# Interface residues of a nanobody against a bacterial carrier domain

## Sequences and binding site

The target was a carrier domain-containing protein from Eubacteriales, and the binder was a nanobody of 118 residues. Carrier domains ferry covalently attached intermediates between enzymes.

Target sequence: MEERIKNVILSVNDTIDLDDPDLNIAEDLDSMDIIALIAELEDEFDIEITMEEKNEENFENVDTLAQMIERLA

Starting nanobody: QVQLVETGGGLVQAGGSLRLSCATSGFTISNVDMGWYRQAPGKERELVASIESYGRANYADSVKGRFTISRDNAKNTISLEMNSLKPDDTAVYYCNIIIKLSRTNDNWGQGTQVTVSS

Modelled complex:
């Protein structure tokens, strides 16, 4: 799952350093990248990400994204 | 570039109706949550209605039952039907993408003035 999530993030913005310990996806992507990321995650994992799930806790890092996706799958 | 153009505001008497329209460009609204906000003089901008990408609408308590948000993905527009207008609804109304995640969401248009006389 994590590799699939990483691949989606890089497809949206290939300048993101996924190895940065200070990575914060919600802070490091601009608004259009976040919109694209959400759409690509929905397609990749066949899920519906509702407005209440679009928060900084879920979109902090790859692990928090994976936990959100598992709940929605 | 993302652009948002609000139209349909005006002066109406209390109890009247208006329909606002939001023309968007630079993105496709079908994949995003959209909202109508308003800002009265001396107050903070507040969200009054939202419509999710999947079509679910949400309303602030102050407008629930009087306002209806809708989307037209084919025209890339959202609308706000406002009924039973009150003087307290007087504000500049703005549409925008709803993104709580991004620190920067500075795509605001000029807004459209709604003035409700008593």
């Amino acid at each position: 799952m994590e590799e699939r999530i990483k691949n989606v993030i890089l497809s949206v913005n290939d300048t993101i350093d996924l190895d940065d310990p200070d990575l914060n996806i919600a802070e490091d992507l601009d608004s259009m990248d976040i919109i694209a990321l959400i759409a690509e995650l929905e397609d990749e994992f066949d899920i519906e990400i509702t407005m209440e799930e679009k928060n900084e806790e879920n979109f902090e890092n790859v692990d928090t994204l994976a936990q959100m996706i598992e709940r929605l799958a | 570039q993302v652009q948002l153009v609000e139209t349909g505001g005006g002066l109406v008497q209390a109890g009247g109706s208006l329909r606002l329209s939001c023309a968007t460009s630079g993105f496709t609204i079908s994949n995003v949550d959209m909202g109508w906000y308003r800002q009265a003089p001396g107050k903070e901008r507040e969200l009054v209605a939202s419509i999710e990408s999947y079509g679910r609408a949400n309303y602030a308590d102050s407008v629930k039952g009087r306002f209806t948000i809708s989307r037209d993905n084919a025209k890339n527009t959202i609308s706000l039907e406002m009924n039973s207008l009150k003087p307290d609804d007087t504000a500049v109304y703005y549409c925008n993408i709803i993104i709580k995640l991004s620190r920067t969401n500075d795509n605001w248009g000029q807004g459209t003035q709604v003035t409700v006389s008593s």

All structures and binding outcomes reported here were computed; none was measured.

The modelled site combined a greasy helical surface (Ala26, Ile34, Ile35, Phe59) with charged residues: Glu27, Glu42, Glu48 and Lys54. In the starting nanobody, Asp33 in CDR1 lay against target Met51 and formed a salt bridge with target Lys54. In CDR2, Glu52 also rested on Met51, while Tyr54 contacted Glu42 and Glu48 and hydrogen-bonded to Glu42. CDR3 supplied Ile97, Ile99 and Leu101, the last surrounded by Ala26, Ile34, Lys54, Asn55, Glu56 and Phe59.

Each mutant was compared with the best design so far, which was replaced only when a mutant was predicted to bind better.

## CDR2 and CDR3 at the helical surface

The first mutant combined p.Asn58Arg in CDR2 with p.Arg103Trp in CDR3. Under these replacements, the predicted interface with the target became weaker, and the starting nanobody was retained. Asn58 had only grazed target Met51, and Arg103 had only grazed target Glu27. The mutant could not be placed reliably, so its new contacts are unknown. Tryptophan gave up a positive charge near an acidic residue, which may have contributed, but the two effects cannot be separated.

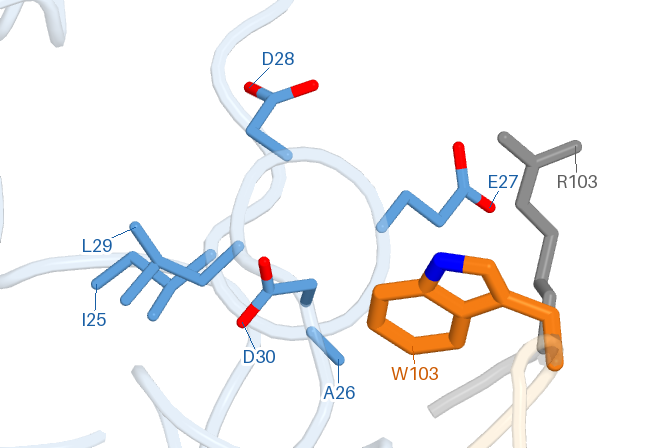
Close-up of p.Arg103Trp near target residues Ala26, Glu27 and Asp30, with the old side chain in gray, the new one in orange and the target in blue. Here and below, any dashes link polar atoms that lie close in one sampled model; the text goes by what most predictions agree on, which may be fewer bonds.

The next mutant carried p.Glu52Phe in CDR2 and p.Leu101Gln in CDR3. Predicted binding deteriorated greatly versus the best design so far, which stayed in place. Glu52 had sat against Met51, and Leu101 had filled the mixed surface from Ala26 to Phe59. No dependable placement was obtained for either new side chain. Polar glutamine probably suited the greasy part of that surface less well than leucine, although the phenylalanine could equally have been responsible.

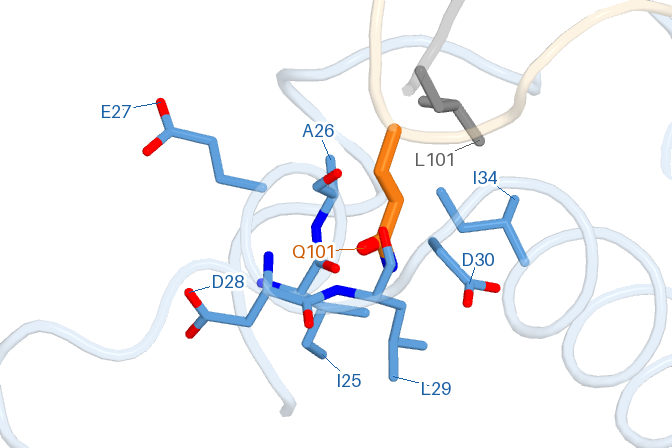
Close-up of p.Leu101Gln, laid onto the earlier design's pose, near target residues Ala26, Glu27 and Ile34.

## CDR1 and CDR2 around Met51

Two CDR1 residues changed together in the following mutant, p.Phe27Leu and p.Asp33Thr. For this pair, predicted binding to the target was far lower, and the best design so far was kept. Phe27 had made only slight contact with target Met32, whereas Asp33 had both touched Met51 and paired with Lys54. Threonine has no charge with which to keep that salt bridge, a likely part of the loss. The model's placement was too uncertain to show what replaced it.

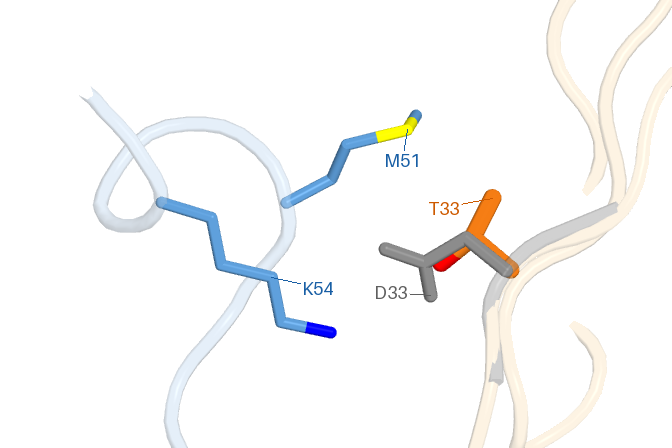
Close-up of p.Asp33Thr, laid onto the earlier design's pose, near target residues Met51 and Lys54.

The replacement p.Glu52Ile was then made alone in CDR2. This mutant was predicted to bind the target far worse, so it was not carried forward. Glu52 had lain against Met51, a hydrophobic residue that isoleucine might have been expected to suit. The contacts therefore do not explain the size of the drop, and the mutant's own pose was too uncertain to help.

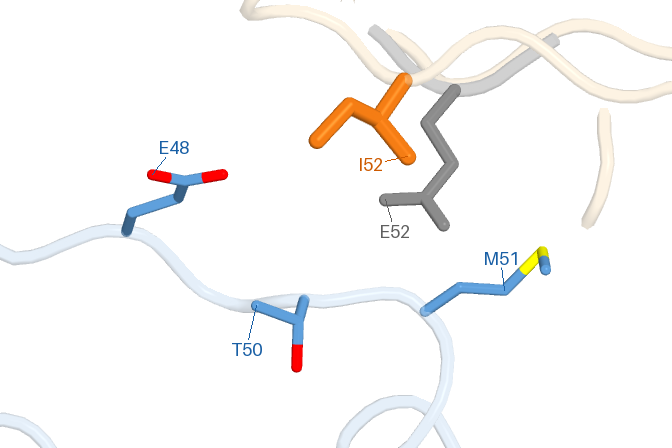
Close-up of p.Glu52Ile near target residues Glu48, Thr50 and Met51.

## Tyr54 and position 101

One mutant paired p.Tyr54Lys in CDR2 with p.Leu101Thr in CDR3. The model suggested that the pair left affinity for the target about where it was, and the best design so far did not change. Lys54 of the binder kept only a light touch on target Glu48 and lost the tyrosine's contacts with Glu42. Thr101 still met Ala26, Lys54, Asn55 and Phe59 of the target, but no longer Ile34 or Glu56. Why these losses cost so little is not clear from the contacts.

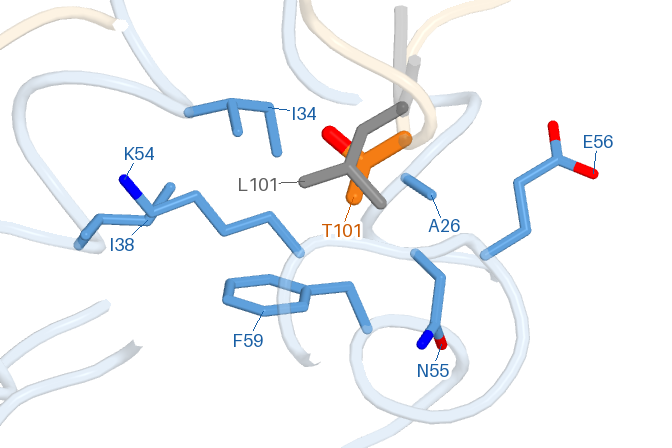
Close-up of p.Leu101Thr near target residues Ala26, Ile34, Lys54 and Phe59.

Position 101 was next changed alone, by p.Leu101Met. Incorporating this replacement improved predicted affinity, and the mutant became the best design so far. Met101 contacted the same six target residues as leucine had: Ala26, Ile34, Lys54, Asn55, Glu56 and Phe59. The gain is thus not visible in the list of contacts. Methionine's longer, flexible, still hydrophobic side chain may simply have fitted this surface better.

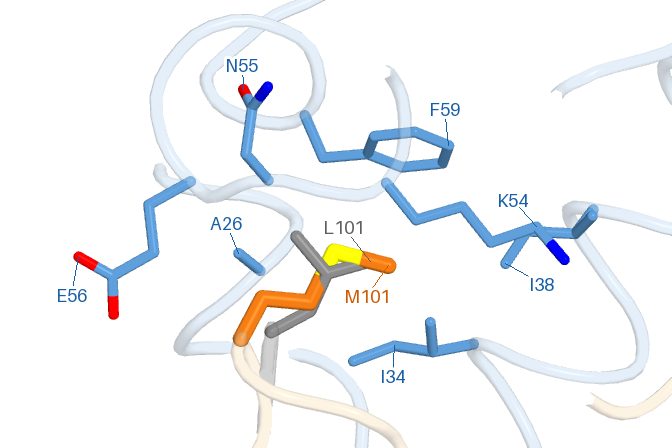
Close-up of p.Leu101Met near target residues Ala26, Ile34, Lys54 and Phe59.

With Met101 in place, p.Tyr54Arg was tested in CDR2. Under this replacement, the predicted interface became weaker, and the Met101 design was retained. Tyr54 had hydrogen-bonded to Glu42 and rested against both Glu42 and Glu48. Arg54 formed a salt bridge with Glu48 but lost Glu42 altogether. The new charge pairing apparently did not make up for the lost contacts. In CDR3, Ile99 also moved its contact from target Ile34 to Ile35.

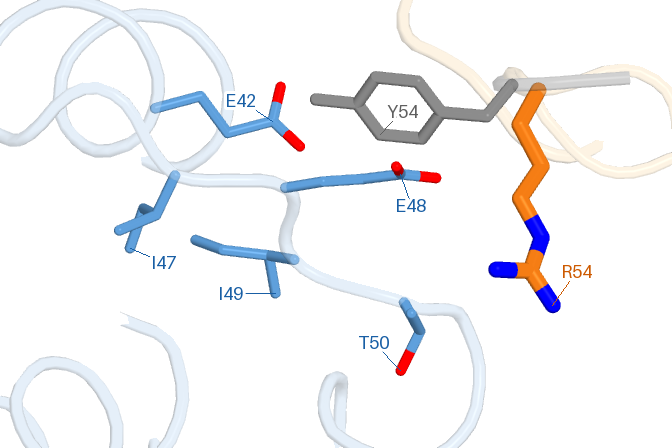
Close-up of p.Tyr54Arg near target residues Glu42 and Glu48.

## CDR3 beside Glu27 and the isoleucines

Two CDR3 replacements were combined in the next mutant, p.Ile99Leu and p.Arg103Lys. Predicted binding improved greatly over the best design so far, and both replacements were carried forward. Ile99 had touched only target Ile34, while Leu99 reached Ser31, Ile34 and Ile35. Arg103 had barely met Glu27, but Lys103 formed a salt bridge with it. Elsewhere, the side chain of Glu52 gained a hydrogen bond to the backbone of Met51, and Thr104 came to rest on Asp30. Wider hydrophobic contact and the new charge pair both plausibly helped, but their shares are unknown.

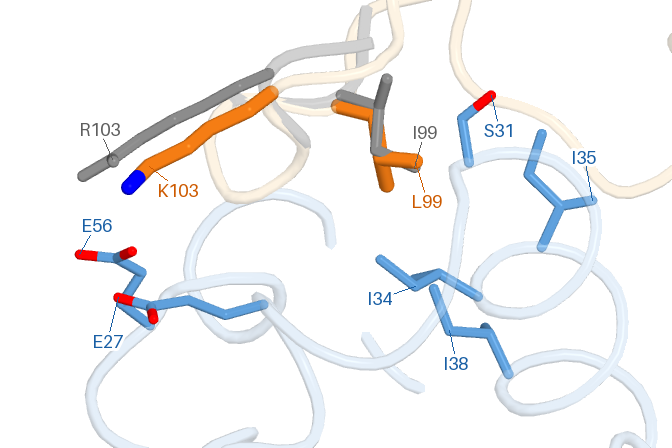
Close-up of p.Ile99Leu and p.Arg103Lys near target residues Glu27, Ser31, Ile34 and Ile35.

## CDR2 facing Glu42 and Glu48

On this new background, p.Tyr54Arg was combined with p.Ile98Val in CDR3. For this mutant, predicted binding to the target was lower, and the best design so far stood. Arg54 again exchanged the tyrosine's contacts with Glu42 for a salt bridge with Glu48, while Val98 remained on Met51 as isoleucine had. Phe27 gained contact with Met32, but Asn31 lost Ala39, Leu99 lost Ile35, and Glu52 lost its hydrogen bond to the Met51 backbone. The loss of the tyrosine's contacts is a plausible cause, as it was when arginine was tested alone.

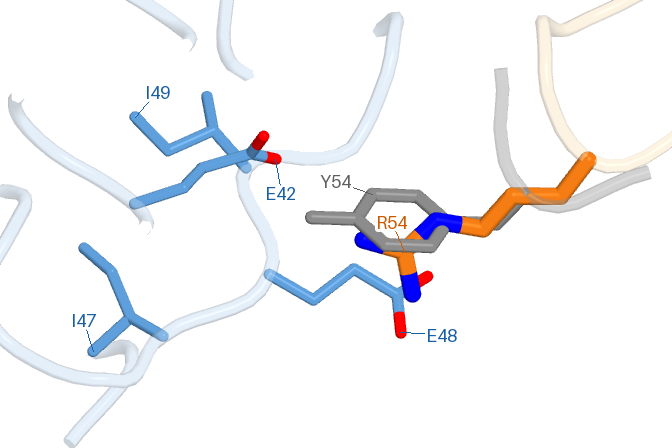
Close-up of p.Tyr54Arg near target residues Glu42 and Glu48.

The following mutant changed two CDR2 residues, p.Ser50Thr and p.Tyr54Asp. It was predicted to bind the target far worse and was set aside. Thr50 kept only a slight contact with Met51, where serine had made a firmer one. Asp54 lost the tyrosine's contacts and placed a negative charge close to target Glu48. Repulsion between like charges probably contributed, though the change at position 50 leaves its share open.

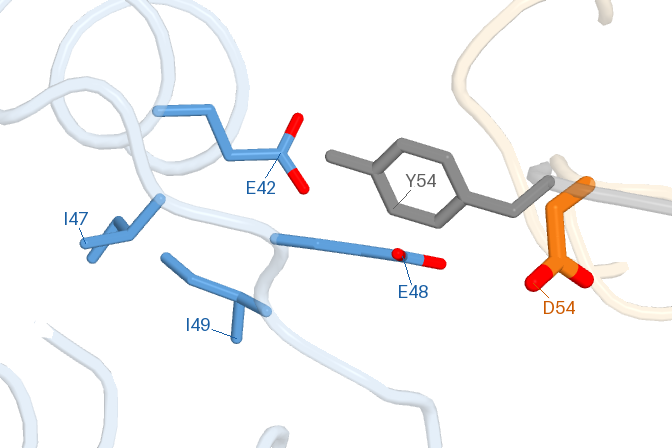
Close-up of p.Tyr54Asp near target residues Glu42 and Glu48.

## CDR1 facing Met51 and Lys54

The CDR1 replacement p.Asp33Leu was tested alone. The model suggested that it left affinity for the target far lower than before, so Asp33 was kept. The aspartate had touched Met51 and formed a salt bridge with Lys54. Leucine could not preserve that charge pairing, which probably mattered more than any added hydrophobicity. The mutant's actual contacts could not be read with confidence.

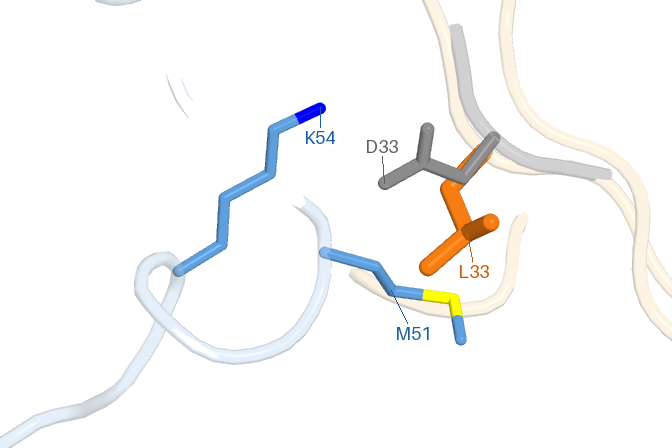
Close-up of p.Asp33Leu, laid onto the earlier design's pose, near target residues Met51 and Lys54.

## Loop edges and the Met51 surface

In CDR2, p.Ala57Thr was introduced alone. Incorporating it did not noticeably alter predicted affinity, and the best design so far was unchanged. Neither alanine nor threonine made a steady contact with the target, which is consistent with the small effect.

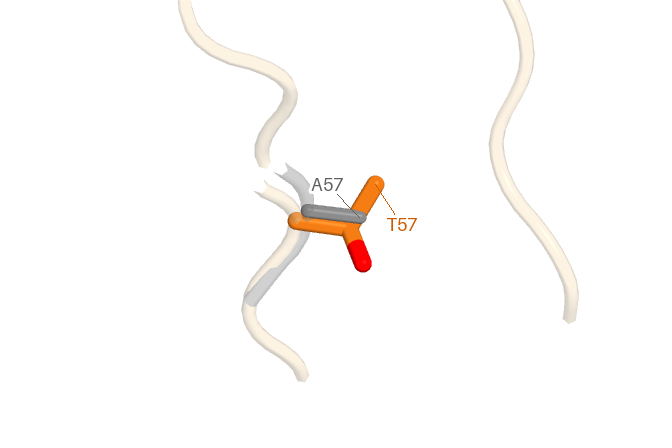
Close-up of p.Ala57Thr, with no target residue close enough to be drawn.

The CDR3 replacement p.Ile98Val was next examined without any partner. Under it, the predicted interface became neither clearly stronger nor clearly weaker, and isoleucine was kept. Valine is slightly smaller but also hydrophobic, and it stayed against Met51. That shared character may explain the tolerance, even though Asn31 lost Ala39 and Leu99 lost Ile35.

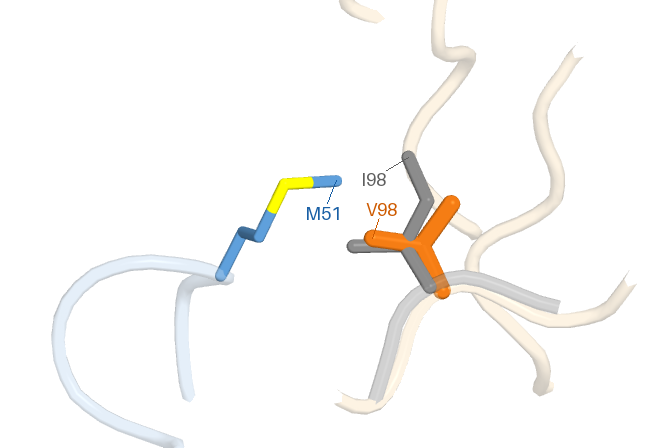
Close-up of p.Ile98Val near target residue Met51.

In CDR1, p.Ser30Arg was the sole replacement. Predicted binding held roughly steady versus the best design so far, which was retained. Serine had no steady target contact, and arginine found none either, so its added charge had no evident partner.

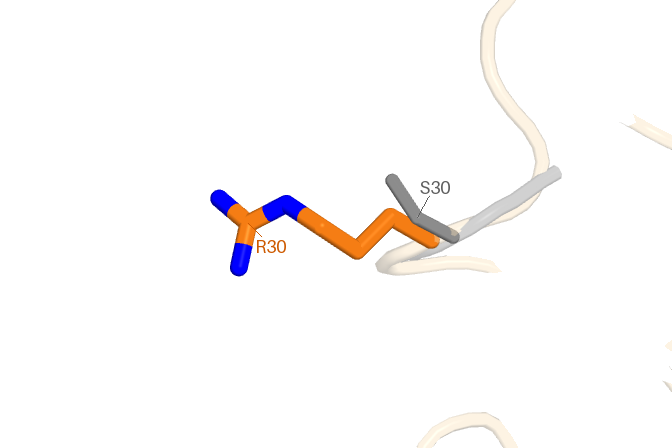
Close-up of p.Ser30Arg, with no target residue close enough to be drawn.

The replacement p.Lys100Ser followed in CDR3. For this mutant, predicted binding to the target was about the same, and Lys100 stayed. The lysine had made no steady contact, and serine only brushed target Lys54. Neighboring Met101 lost its contact with Ile34, with no clear effect on the prediction.

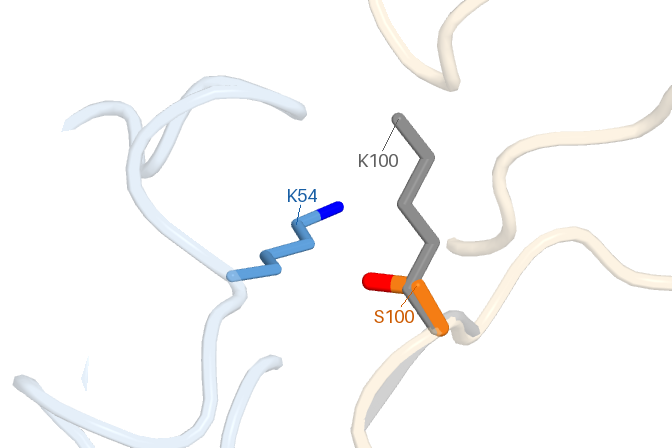
Close-up of p.Lys100Ser near target residue Lys54.

Asp33 was then shortened by p.Asp33Ala. This mutant was predicted to bind the target far worse, and the aspartate was retained. Alanine is small and uncharged, so it could not maintain the salt bridge with Lys54. Its remaining contacts could not be determined reliably.

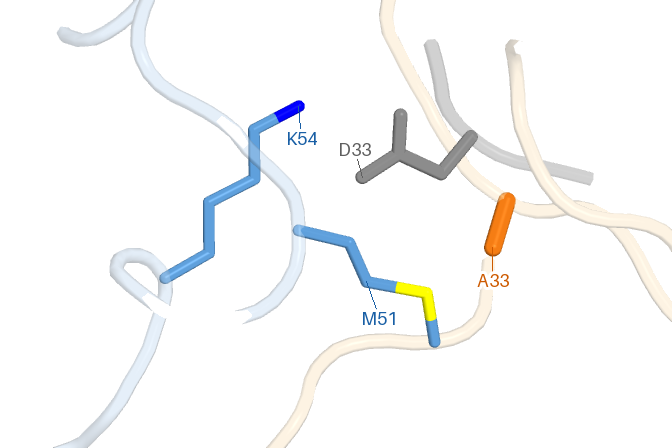
Close-up of p.Asp33Ala near target residues Met51 and Lys54.

## The final design

The overall best design carried p.Leu101Met, p.Ile99Leu and p.Arg103Lys, all in CDR3. It was predicted to bind far better than the starting nanobody, with moderate confidence in the modelled interface.

Final nanobody: QVQLVETGGGLVQAGGSLRLSCATSGFTISNVDMGWYRQAPGKERELVASIESYGRANYADSVKGRFTISRDNAKNTISLEMNSLKPDDTAVYYCNIILKMSKTNDNWGQGTQVTVSS

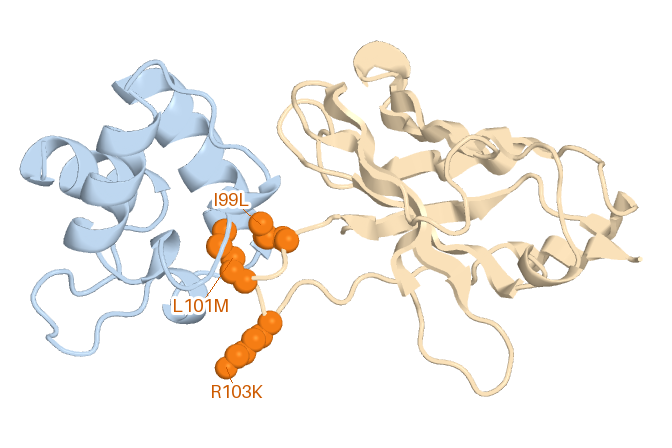
The whole final complex, with the target in pale blue, the binder in pale orange and the side chains that differ from the start as orange spheres.

## What this target favors in a binder

The predictions favored an acidic side chain at binder position 33, facing target Lys54 and Met51. Threonine, leucine and alanine all accompanied large losses there, although threonine was tested only with a second change. Glutamate was also favored at position 52: isoleucine alone was much worse, as was phenylalanine in a pair.

Tyrosine was the safest choice at position 54, where it met both Glu42 and Glu48. Arginine was worse even alone, and aspartate, tested beside another change, is best avoided near these acidic residues. Lysine was tolerated in one pair, so the requirement is not absolute.

In CDR3, position 101 favored a hydrophobic side chain, with methionine ahead of leucine. Threonine was tolerated in a pair, while glutamine appeared only in a much weaker one. Leucine at 99 and lysine at 103 were favored together, against the isoleucines and Glu27 respectively, but neither was tested alone. Position 98 accepted isoleucine or valine against Met51. Positions 30, 57 and 100 lacked steady contacts, and the single replacements tried there changed little.